# Fitting an antibody to a Rieske domain, mutation by mutation

The surface this antibody covers is a patch of short strands and loops on a Rieske domain-containing protein from Pseudomonadota. It offers a varied chemistry: negatively charged glutamates, the rings of histidine and tryptophan, and a few small side chains along the strands.

Target sequence: MMKVGEMSELSAEKPLRVSLGSEKILIFLVNGAPVATAARCPHAHGPLHQGELCGTVLTCPWHGWSFDLVTGECEEDPDLLLQRYDVKVDGNDILVSQVPA

The binder is an antibody Fv, with heavy (VH) and light (VL) variable domains.

Starting design: VH: EVQLLESGGGLVQPGGSLRLSCAASGFTVDDYLMGWVRQAPGKGLEWVSSIIRRHPVTYYADSVKGRFTISRDNSKNTLYLQMNSLRAEDTAVYYCAKAERGYYGNYFDYWGQGTLVTVSS VL: DIQMTQSPSSLSASVGDRVTITCRASQYIGGSLNWYQQKPGKAPKLLIYSASSLQSGVPSRFSGSGSGTDFTLTISSLQPEDFATYYCQQALTLLPTFGQGTKVEIK

Predicted complex (target, then binder):
């Protein structure tokens, strides 16, 4: 696992935009816990950091496709998954697995 | 058969408020992106607000942000637009519209006949 | 903010004419472009979605083409019921914008 950020940087209002090796990922605060996702919508590559989070559901700002951040499932297409990564918190450190979940 | 029927338009003074209703039949409003689109007299179409399916995620044109609120009541299958702090430039016919989801974006496949809002001192 | 520019603003045509209306986006929108028809005193009616897909019930004389930033609505043989105003609308984002409209009038 790799440190990508700190819990003190994380807010409910917007995700952290961080690097996981050569990849860009997002860290959302969901029900008090960090959730790590791909930065781009799997539908058409919309910028998910500009999306709207309501409960556990993230809506892409482009075509409005919605993803549950806990499961990665897309409401619009059951065959489409938002890539997530395993997350661990160690003190104030946010650690993310470089192997997709 | 899909139908949308707007109501609640009328004459109001600047600074006043109105609530528009859009009664839907032939589909469930919670299953679709729903929107309000307005047209000032002699002018083109202007998108006002949308609410996405199943979630209380809402979007507003900059010209109405902070003054207008879109909502839905699933028990009545009805879409609302609460309009506060009305201005003369809000004078328009207001259309309720249902969007269908396409791979390349949403498209408004059904529209109501509109309700006129006139803001005049 | 994605601006949509229609051309021309108006045109005069006769029944049977081929009519072409263009729409240009201020940025790349791929195929995320819809076309609507509106007659005086009536609600808009969807004609074309996703740049080129014909909505159910729309006559085949209507067609859409283009991708990226430049789009065209074509009426292959204008009919009396086609005298109306036509709007393009970008659907790339949840903040849609319409073109200013093109009025097609009887010559």
């Amino acid at each position: 696992m790799m440190k990508v950020g700190e819990m003190s940087e994380l807010s409910a209002e917007k995700p952290l935009r961080v690097s996981l090796g050569s990849e860009k990922i997002l860290i959302f605060l969901v029900n008090g816990a960090p959730v790590a996702t791909a930065a781009r919508c799997p539908h058409a590559h919309g910028p998910l950091h500009q999306g709207e989070l309501c409960g556990t559901v993230l809506t892409c700002p482009w075509h409005g496709w919605s993803f549950d951040l806990v499961t990665g499932e897309c409401e619009e297409d059951p065959d489409l998954l938002l890539q997530r990564y395993d997350v661990k918190v160690d003190g104030n450190d946010i650690l993310v697995s470089q192997v997709p979940a | 058969e899909v139908q949308l029927l707007e109501s609640g338009g009328g004459l109001v003074q600047p600074g006043g408020s109105l609530r528009l209703s859009c009664a839907a039949s032939g589909f469930t409003v919670d299953d679709y992106l729903m929107g309000w689109v307005r047209q000032a007299p002699g002018k083109g179409l202007e998108w006002v607000s949308s609410i996405i399916r199943r979630h209380p995620v809402t979007y507003y044109a900059d010209s109405v942000k902070g003054r207008f609120t879109i909502s839905r009541d699933n028990s009545k299958n009805t879409l609302y637009l609460q309009m506060n702090s009305l201005r003369a430039e809000d004078t328009a016919v207001y259309y309720c519209a249902k969007a269908e989801r396409g791979y390349y974006g949403n498209y408004f496949d059904y529209w109501g006949q509109g309700t006129l809002v006139t803001v005049s001192s | 903010d994605i601006q949509m520019t229609q051309s021309p603003s108006s045109l005069s045509a006769s029944v049977g004419d081929r009519v072409t209306i263009t729409c240009r986006a201020s940025q790349y929108i791929g195929g995320s472009l819809n076309w609507y028809q509106q007659k005086p005193g009536k609600a808009p009616k969807l004609l074309i979605y996703s740049a080129s897909s014909l909505q159910s019930g729309v006559p085949s004389r209507f067609s859409g083409s283009g991708s990226g930033t430049d789009f065209t609505l074509t009426i292959s043989s204008l009919q009396p019921e086609d005298f109306a105003t036509y709007y393009c609308q970008q659907a790339l984002t949840l903040l849609p914008t319409f073109g200013q409209g093109t009025k097609v009038e009887i010559k």

Residues are numbered sequentially along each chain, not by an antibody scheme. Binder residues carry a VH or VL label, and unlabelled residues belong to the target. Each variant is made from the current lead, the best design so far, and compared with it. All structures and binding effects here are computed, not measured, and may be mistaken.

## VH Asn106 to Ser and VL Leu94 to Ser

VH Asn106 hydrogen-bonds to the backbone of His63. VL Leu94 rests against Pro61 and Gly64 and forms backbone hydrogen bonds with Pro61 and Trp62.

With serine at both positions, the variant is predicted to bind less tightly than the starting design, which remains the lead. No reliable bound structure emerges, so contacts cannot tell us which mutation is responsible.

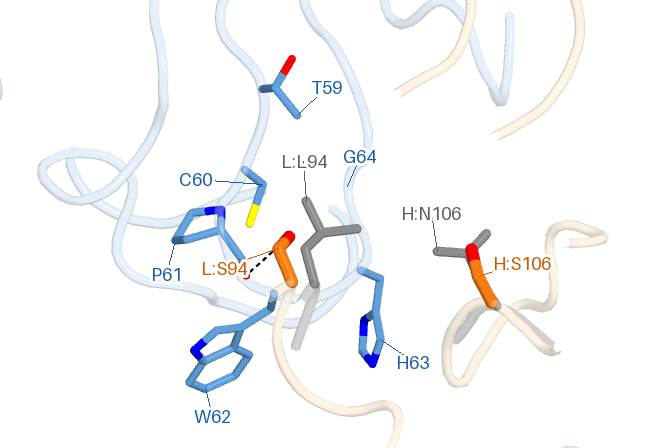
VL Leu94 to Ser and VH Asn106 to Ser beside target Thr59 through Gly64, with old side chains gray, new ones orange and target residues blue. In every panel, a dashed line is a polar contact in that particular model; the text goes by what most predictions agree on, which may be fewer bonds.

## VH Ile52 to Tyr

VH Ile52, in CDR-H2, sits against Thr59. The tyrosine variant is predicted to show weaker binding than the current lead, and is dropped. Its placement on the target is uncertain, though a large ring may simply not fit where isoleucine does.

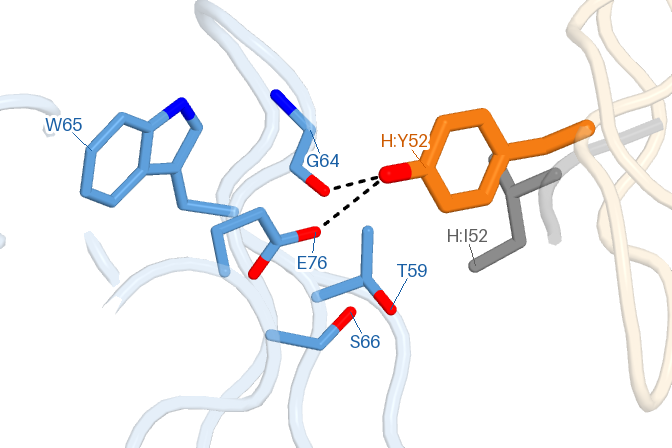
VH Ile52 to Tyr, with target Thr59, Trp65 and Ser66.

## VH His55 to Arg

VH His55, also in CDR-H2, touches Val57 and hydrogen-bonds to Glu75. Set against the current lead, the arginine variant has far superior predicted binding and takes its place.

The arginine lies along Cys54 and Val57 and forms a salt bridge with Glu75. It probably suits this spot because its long stem can cover nonpolar strand residues while its positive tip reaches the acid.

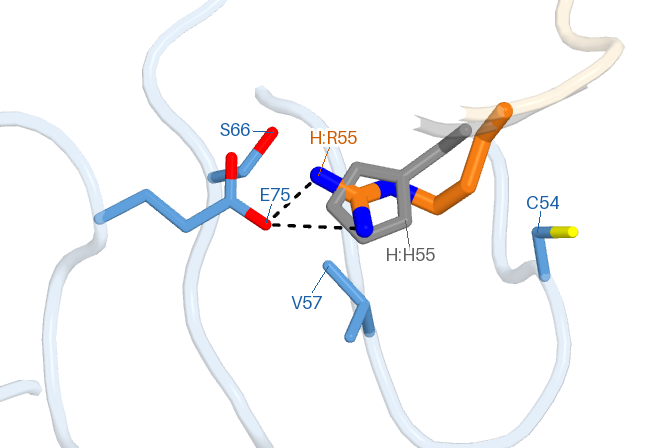
VH His55 to Arg, with target Cys54, Val57 and Glu75.

## VH Arg101 to Lys and VL Leu92 to Ala

VH Arg101, in CDR-H3, leans on Glu76 and forms a salt bridge with it. VL Leu92, in CDR-L3, contacts Trp62. Together the mutations are expected to improve binding, and both are carried forward.

Lysine keeps the Glu76 interactions and adds a hydrogen bond to the Gly64 backbone, while alanine only grazes Trp62 and His63. The new bond could explain the gain, but neither mutation is tested alone.

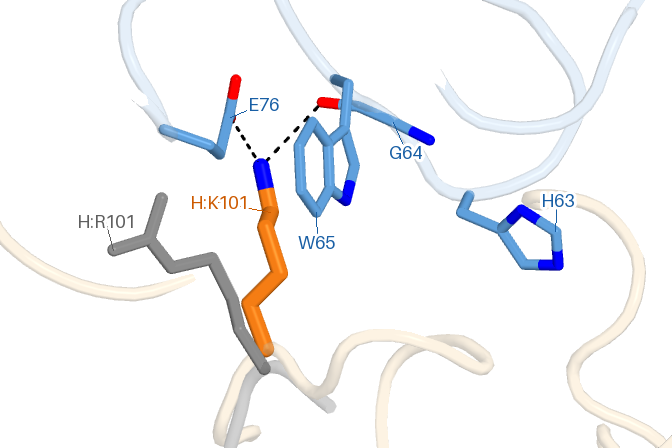
VH Arg101 to Lys, with target Gly64 and Glu76.

## VL Leu94 to Met

VL Leu94 holds the target's Pro61 to Gly64 stretch through packing and backbone hydrogen bonds. According to the model, methionine likely enhances binding, so it joins the lead.

The partners are unchanged: backbone bonds to Pro61 and Trp62, packing against Pro61 and Gly64. A flexible, unbranched side chain may settle more comfortably here, though the contacts alone do not explain the gain.

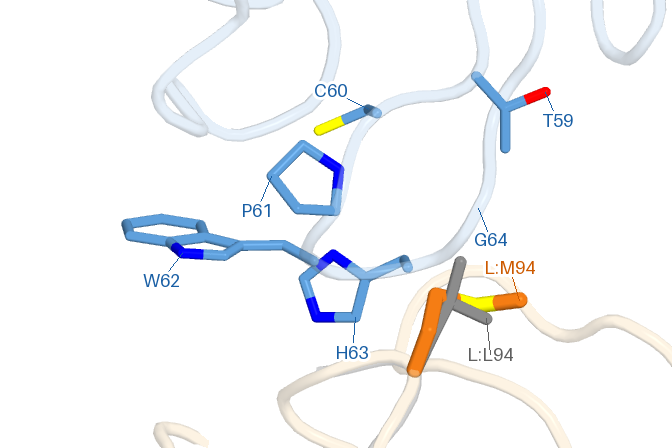
VL Leu94 to Met, with target Pro61, Trp62 and Gly64.

## VH Lys101 to Thr and VL Thr93 to Met

VH Lys101 engages Glu76 and the Gly64 backbone, and VL Thr93 lies against Trp62. The calculation suggests that this pair likely has no net effect on binding, and the lead stays.

Threonine gives up the salt bridge and hydrogen bond, while methionine maintains contact with Trp62. VH Gly102 gains a backbone hydrogen bond to Trp65, so losses and gains may cancel.

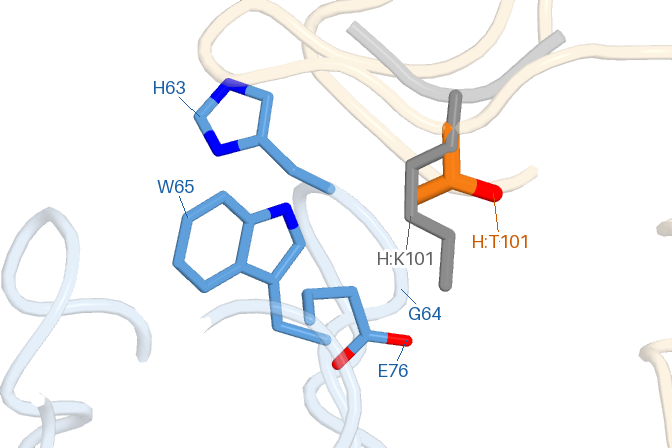
VH Lys101 to Thr, with target Gly64, Trp65 and Glu76.

## VH Ile52 to Thr, VH Tyr103 to Leu and VH Asn106 to Tyr

VH Ile52 contacts Thr59, and VH Asn106 now only brushes His63. VH Tyr103 lies against His43 and Trp65, with its backbone hydrogen-bonded to His43. The modelled complex with this triple variant is far less tight than with the current lead, and the mutations are discarded.

VH Thr52 finds no lasting partner, and VH Pro56 loses Cys54. VH Leu103 keeps the backbone bond and Trp65 contact, while VH Tyr106 skims His63 and Gly64. A loosened CDR-H2 is one plausible cause, but the effects cannot be separated.

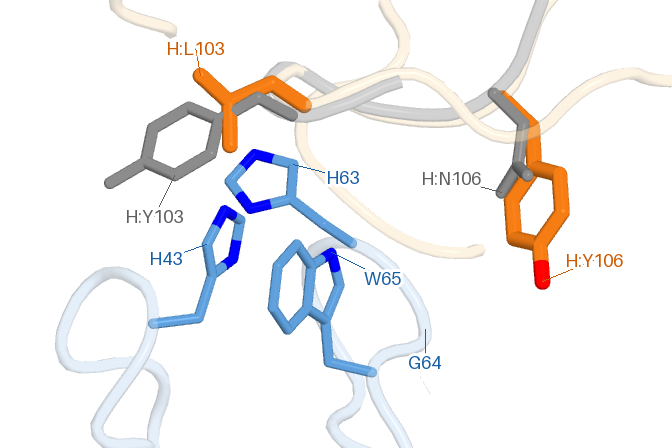
VH Tyr103 to Leu and VH Asn106 to Tyr, with target His43, His63 and Trp65.

## VH Tyr103 to Asn

Here a small amide replaces the ring that meets His43 and Trp65. The variant is expected to show binding on par with the current lead, and is not adopted.

Asparagine retains the backbone hydrogen bond to His43 and adds one from its side chain, which may make up for the lost ring packing.

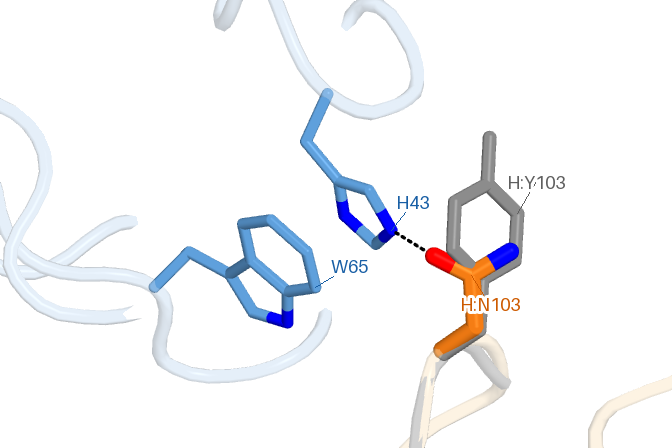
VH Tyr103 to Asn, with target His43 and Trp65.

## VH Ile52 to Tyr, VH Gly102 to Phe and VH Gly105 to Asn

VH Ile52 rests on Thr59, while VH Gly102 and VH Gly105 lightly touch Trp65 and His63, respectively. Compared with the current lead, this variant's computed binding is far inferior, and it is set aside.

There is no dependable bound structure to inspect. Every mutation adds bulk, so crowding is a reasonable guess, and VH Tyr52 has already been unfavorable alone.

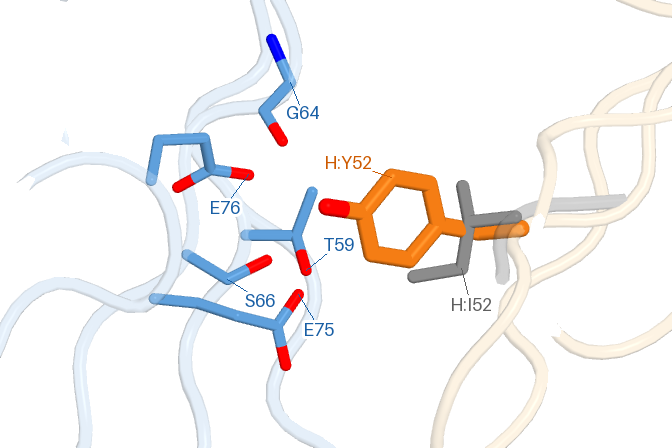
VH Ile52 to Tyr, with the variant laid onto the earlier design's pose near target Thr59, Ser66 and Glu76.

## VH Tyr103 to Phe

This mutation removes only the hydroxyl from the ring beside His43 and Trp65. It is expected to leave binding as is, so tyrosine stays.

Phenylalanine preserves the packing and the backbone bond to His43, and VL Met94 picks up contact with His63. The hydroxyl appears dispensable.

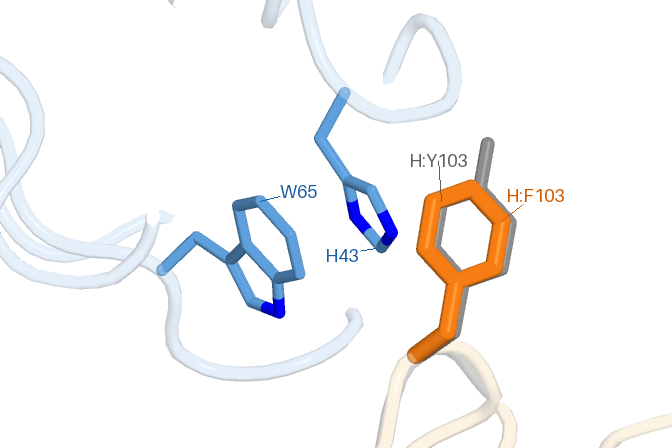
VH Tyr103 to Phe, with target His43 and Trp65.

## VH Arg53 to Leu

VH Arg53, in CDR-H2, forms salt bridges with Glu75 and Glu76. With leucine there, predicted binding deteriorates, and the lead keeps its arginine.

Leucine makes no stable contact. VH Arg54 takes up a salt bridge to Glu75, but VH Ile52, VH Pro56 and VH Tyr59 lose their hold on Thr59, Cys54 and Glu52. The charge at VH position 53 may therefore help seat the whole loop.

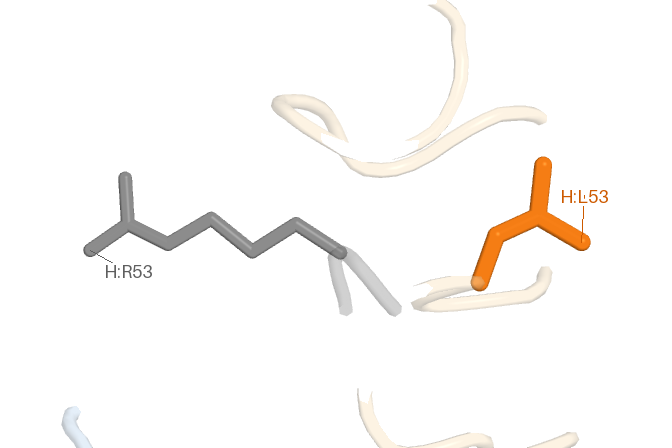
VH Arg53 to Leu, with the old binder laid onto the new pose and no target residue near enough to draw.

## VH Arg54 to Lys

In the lead, VH Arg54 makes only glancing contact with Glu75. From what the model says, lysine likely makes no difference to binding, and the lead is unchanged. The lysine is just as loosely engaged with Glu75, as might be expected when one positive residue replaces another at the interface's edge.

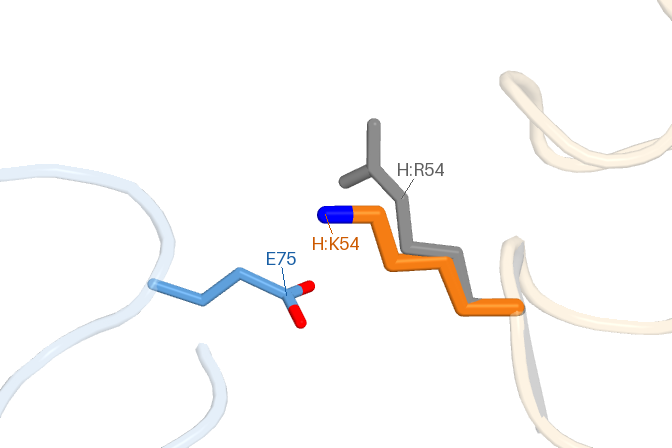
VH Arg54 to Lys, with target Glu75.

## VH Tyr59 to Asp

VH Tyr59, in CDR-H2, lies against Glu52. The aspartate variant is predicted to hold the target less tightly than the current lead, and is left behind.

Aspartate has no persistent contact. The likely costs are the missing ring and a new negative charge near a glutamate.

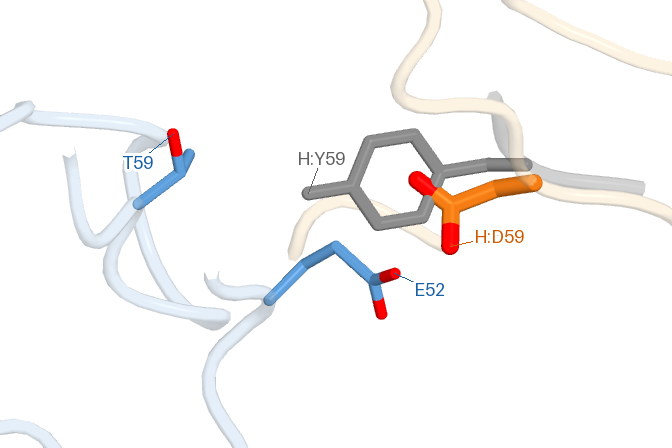
VH Tyr59 to Asp, with target Glu52 and Thr59.

## VH Arg53 to Leu, VH Gly105 to Ser and VL Ala92 to Ser

VH Arg53 pairs with Glu75 and Glu76. VH Gly105 just reaches His63, and VL Ala92 grazes Trp62 and His63. This variant is predicted to show much weaker binding than the current lead, which stands.

Both serines merely brush His63. Leucine now sits against Gly51, Glu52, Thr59 and Pro61, and the strand contacts of VH Ile52, VH Pro56 and VH Tyr59 vanish again. This suggests the binder shifts without its arginine, though the serines may add to the damage.

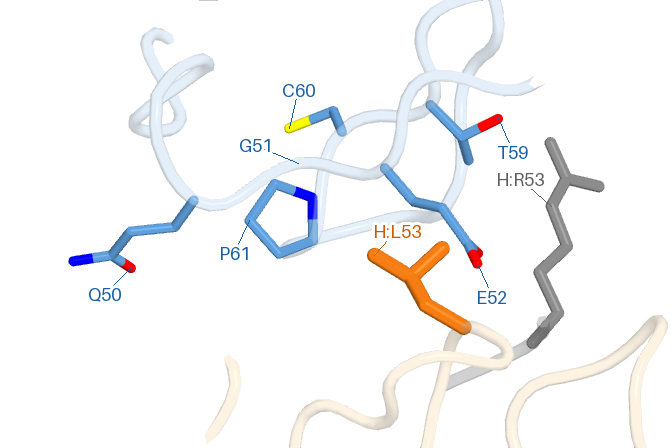
VH Arg53 to Leu, with the old binder laid onto the new pose near target Gly51, Glu52, Thr59 and Pro61.

## VL Ser32 to Val

VL Ser32, in CDR-L1, hydrogen-bonds to His63. Next to the current lead, the valine variant is far inferior in modelled binding, so serine remains.

Valine has no hydroxyl and hardly engages His63. New heavy-chain contacts with Glu75, Trp65 and His43 do not compensate. His63 seems to need a small polar partner here.

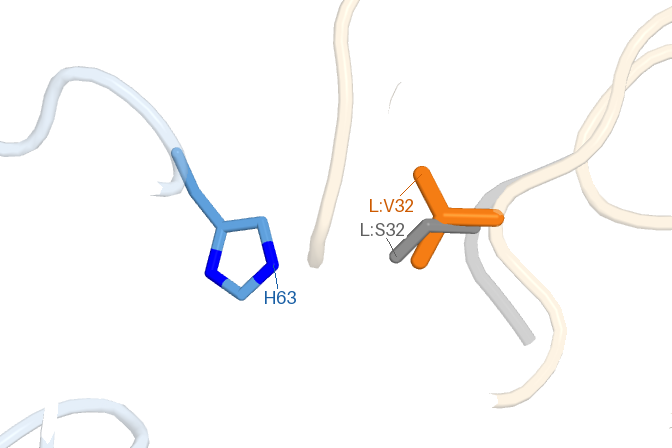
VL Ser32 to Val, with target His63.

## VH Gly102 to Phe

VH Gly102, in CDR-H3, makes faint contact with Trp65. Phenylalanine is expected to weaken binding and is not kept.

The ring finds no steady partner. VH Tyr104 and VL Met94 gain contacts, but VL Ser32 loses its bond to His63 and VH Tyr59 leaves Glu52. Replacing the flexible glycine probably reshapes the loop and disturbs the wider interface.

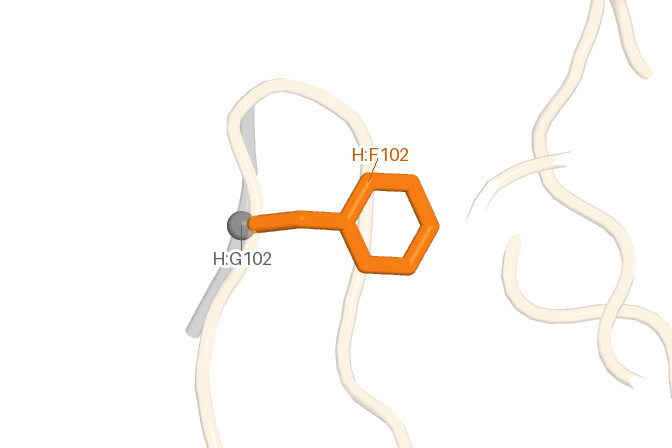
VH Gly102 to Phe, with no target residue near enough to draw.

## VH Asp30 to Asn, VH Arg54 to Tyr and VL Thr93 to Ile

VH Asp30, in CDR-H1, has no regular target contact. VH Arg54 skims Glu75, and VL Thr93 rests on Trp62. With these mutations, predicted binding improves, and the variant becomes the lead.

Tyrosine settles against Glu75, isoleucine offers Trp62 a more hydrophobic neighbor, and asparagine stays clear of the interface. Better packing is a plausible reason, but no single mutation can be credited.

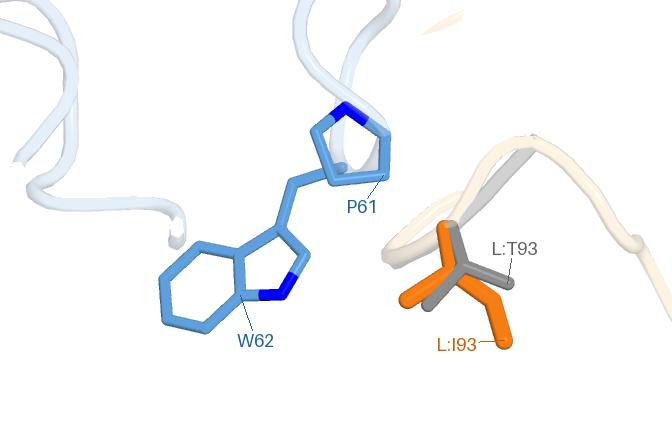
VL Thr93 to Ile, with target Pro61 and Trp62.

## The final design

That last variant is the best overall, with a confidently modelled interface and far better predicted binding than the start. It carries VH Asp30 to Asn, VH Arg54 to Tyr, VH His55 to Arg, VH Arg101 to Lys, VL Leu92 to Ala, VL Thr93 to Ile and VL Leu94 to Met.

Final sequence: VH: EVQLLESGGGLVQPGGSLRLSCAASGFTVNDYLMGWVRQAPGKGLEWVSSIIRYRPVTYYADSVKGRFTISRDNSKNTLYLQMNSLRAEDTAVYYCAKAEKGYYGNYFDYWGQGTLVTVSS VL: DIQMTQSPSSLSASVGDRVTITCRASQYIGGSLNWYQQKPGKAPKLLIYSASSLQSGVPSRFSGSGSGTDFTLTISSLQPEDFATYYCQQAAIMLPTFGQGTKVEIK

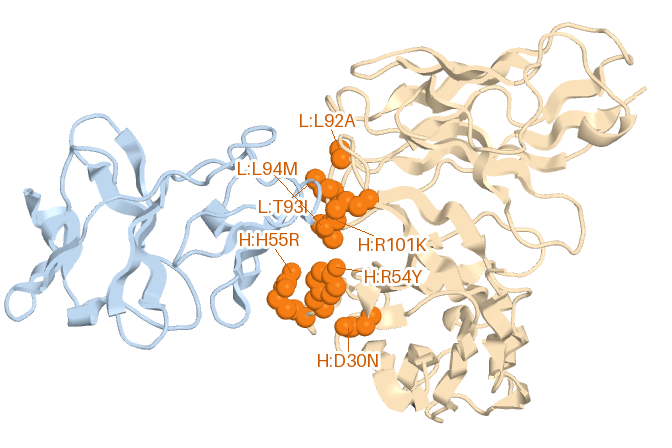
The final complex, with the target pale blue, the binder pale orange and side chains that differ from the start as orange spheres.

## What this target wants from a binder

The predictions favor positive charge facing Glu75 and Glu76, above all from VH Arg53 and VH Arg55. VH Lys101 also pairs with Glu76, though it looks more replaceable. Along the strands, they favor packing from VH Ile52, VH Pro56 and VH Tyr59.

Around Pro61 to Gly64, the preferred partners are a small hydrogen-bonding residue at VL 32 and methionine at VL 94, with VL Ile93 against Trp62. VH 103 accepts tyrosine, phenylalanine or asparagine, all of which keep its backbone bond to His43.

The predictions argue against bulky rings at VH 52 and VH 102, an acid at VH 59, and hydrophobic replacements for VH Arg53 or VL Ser32.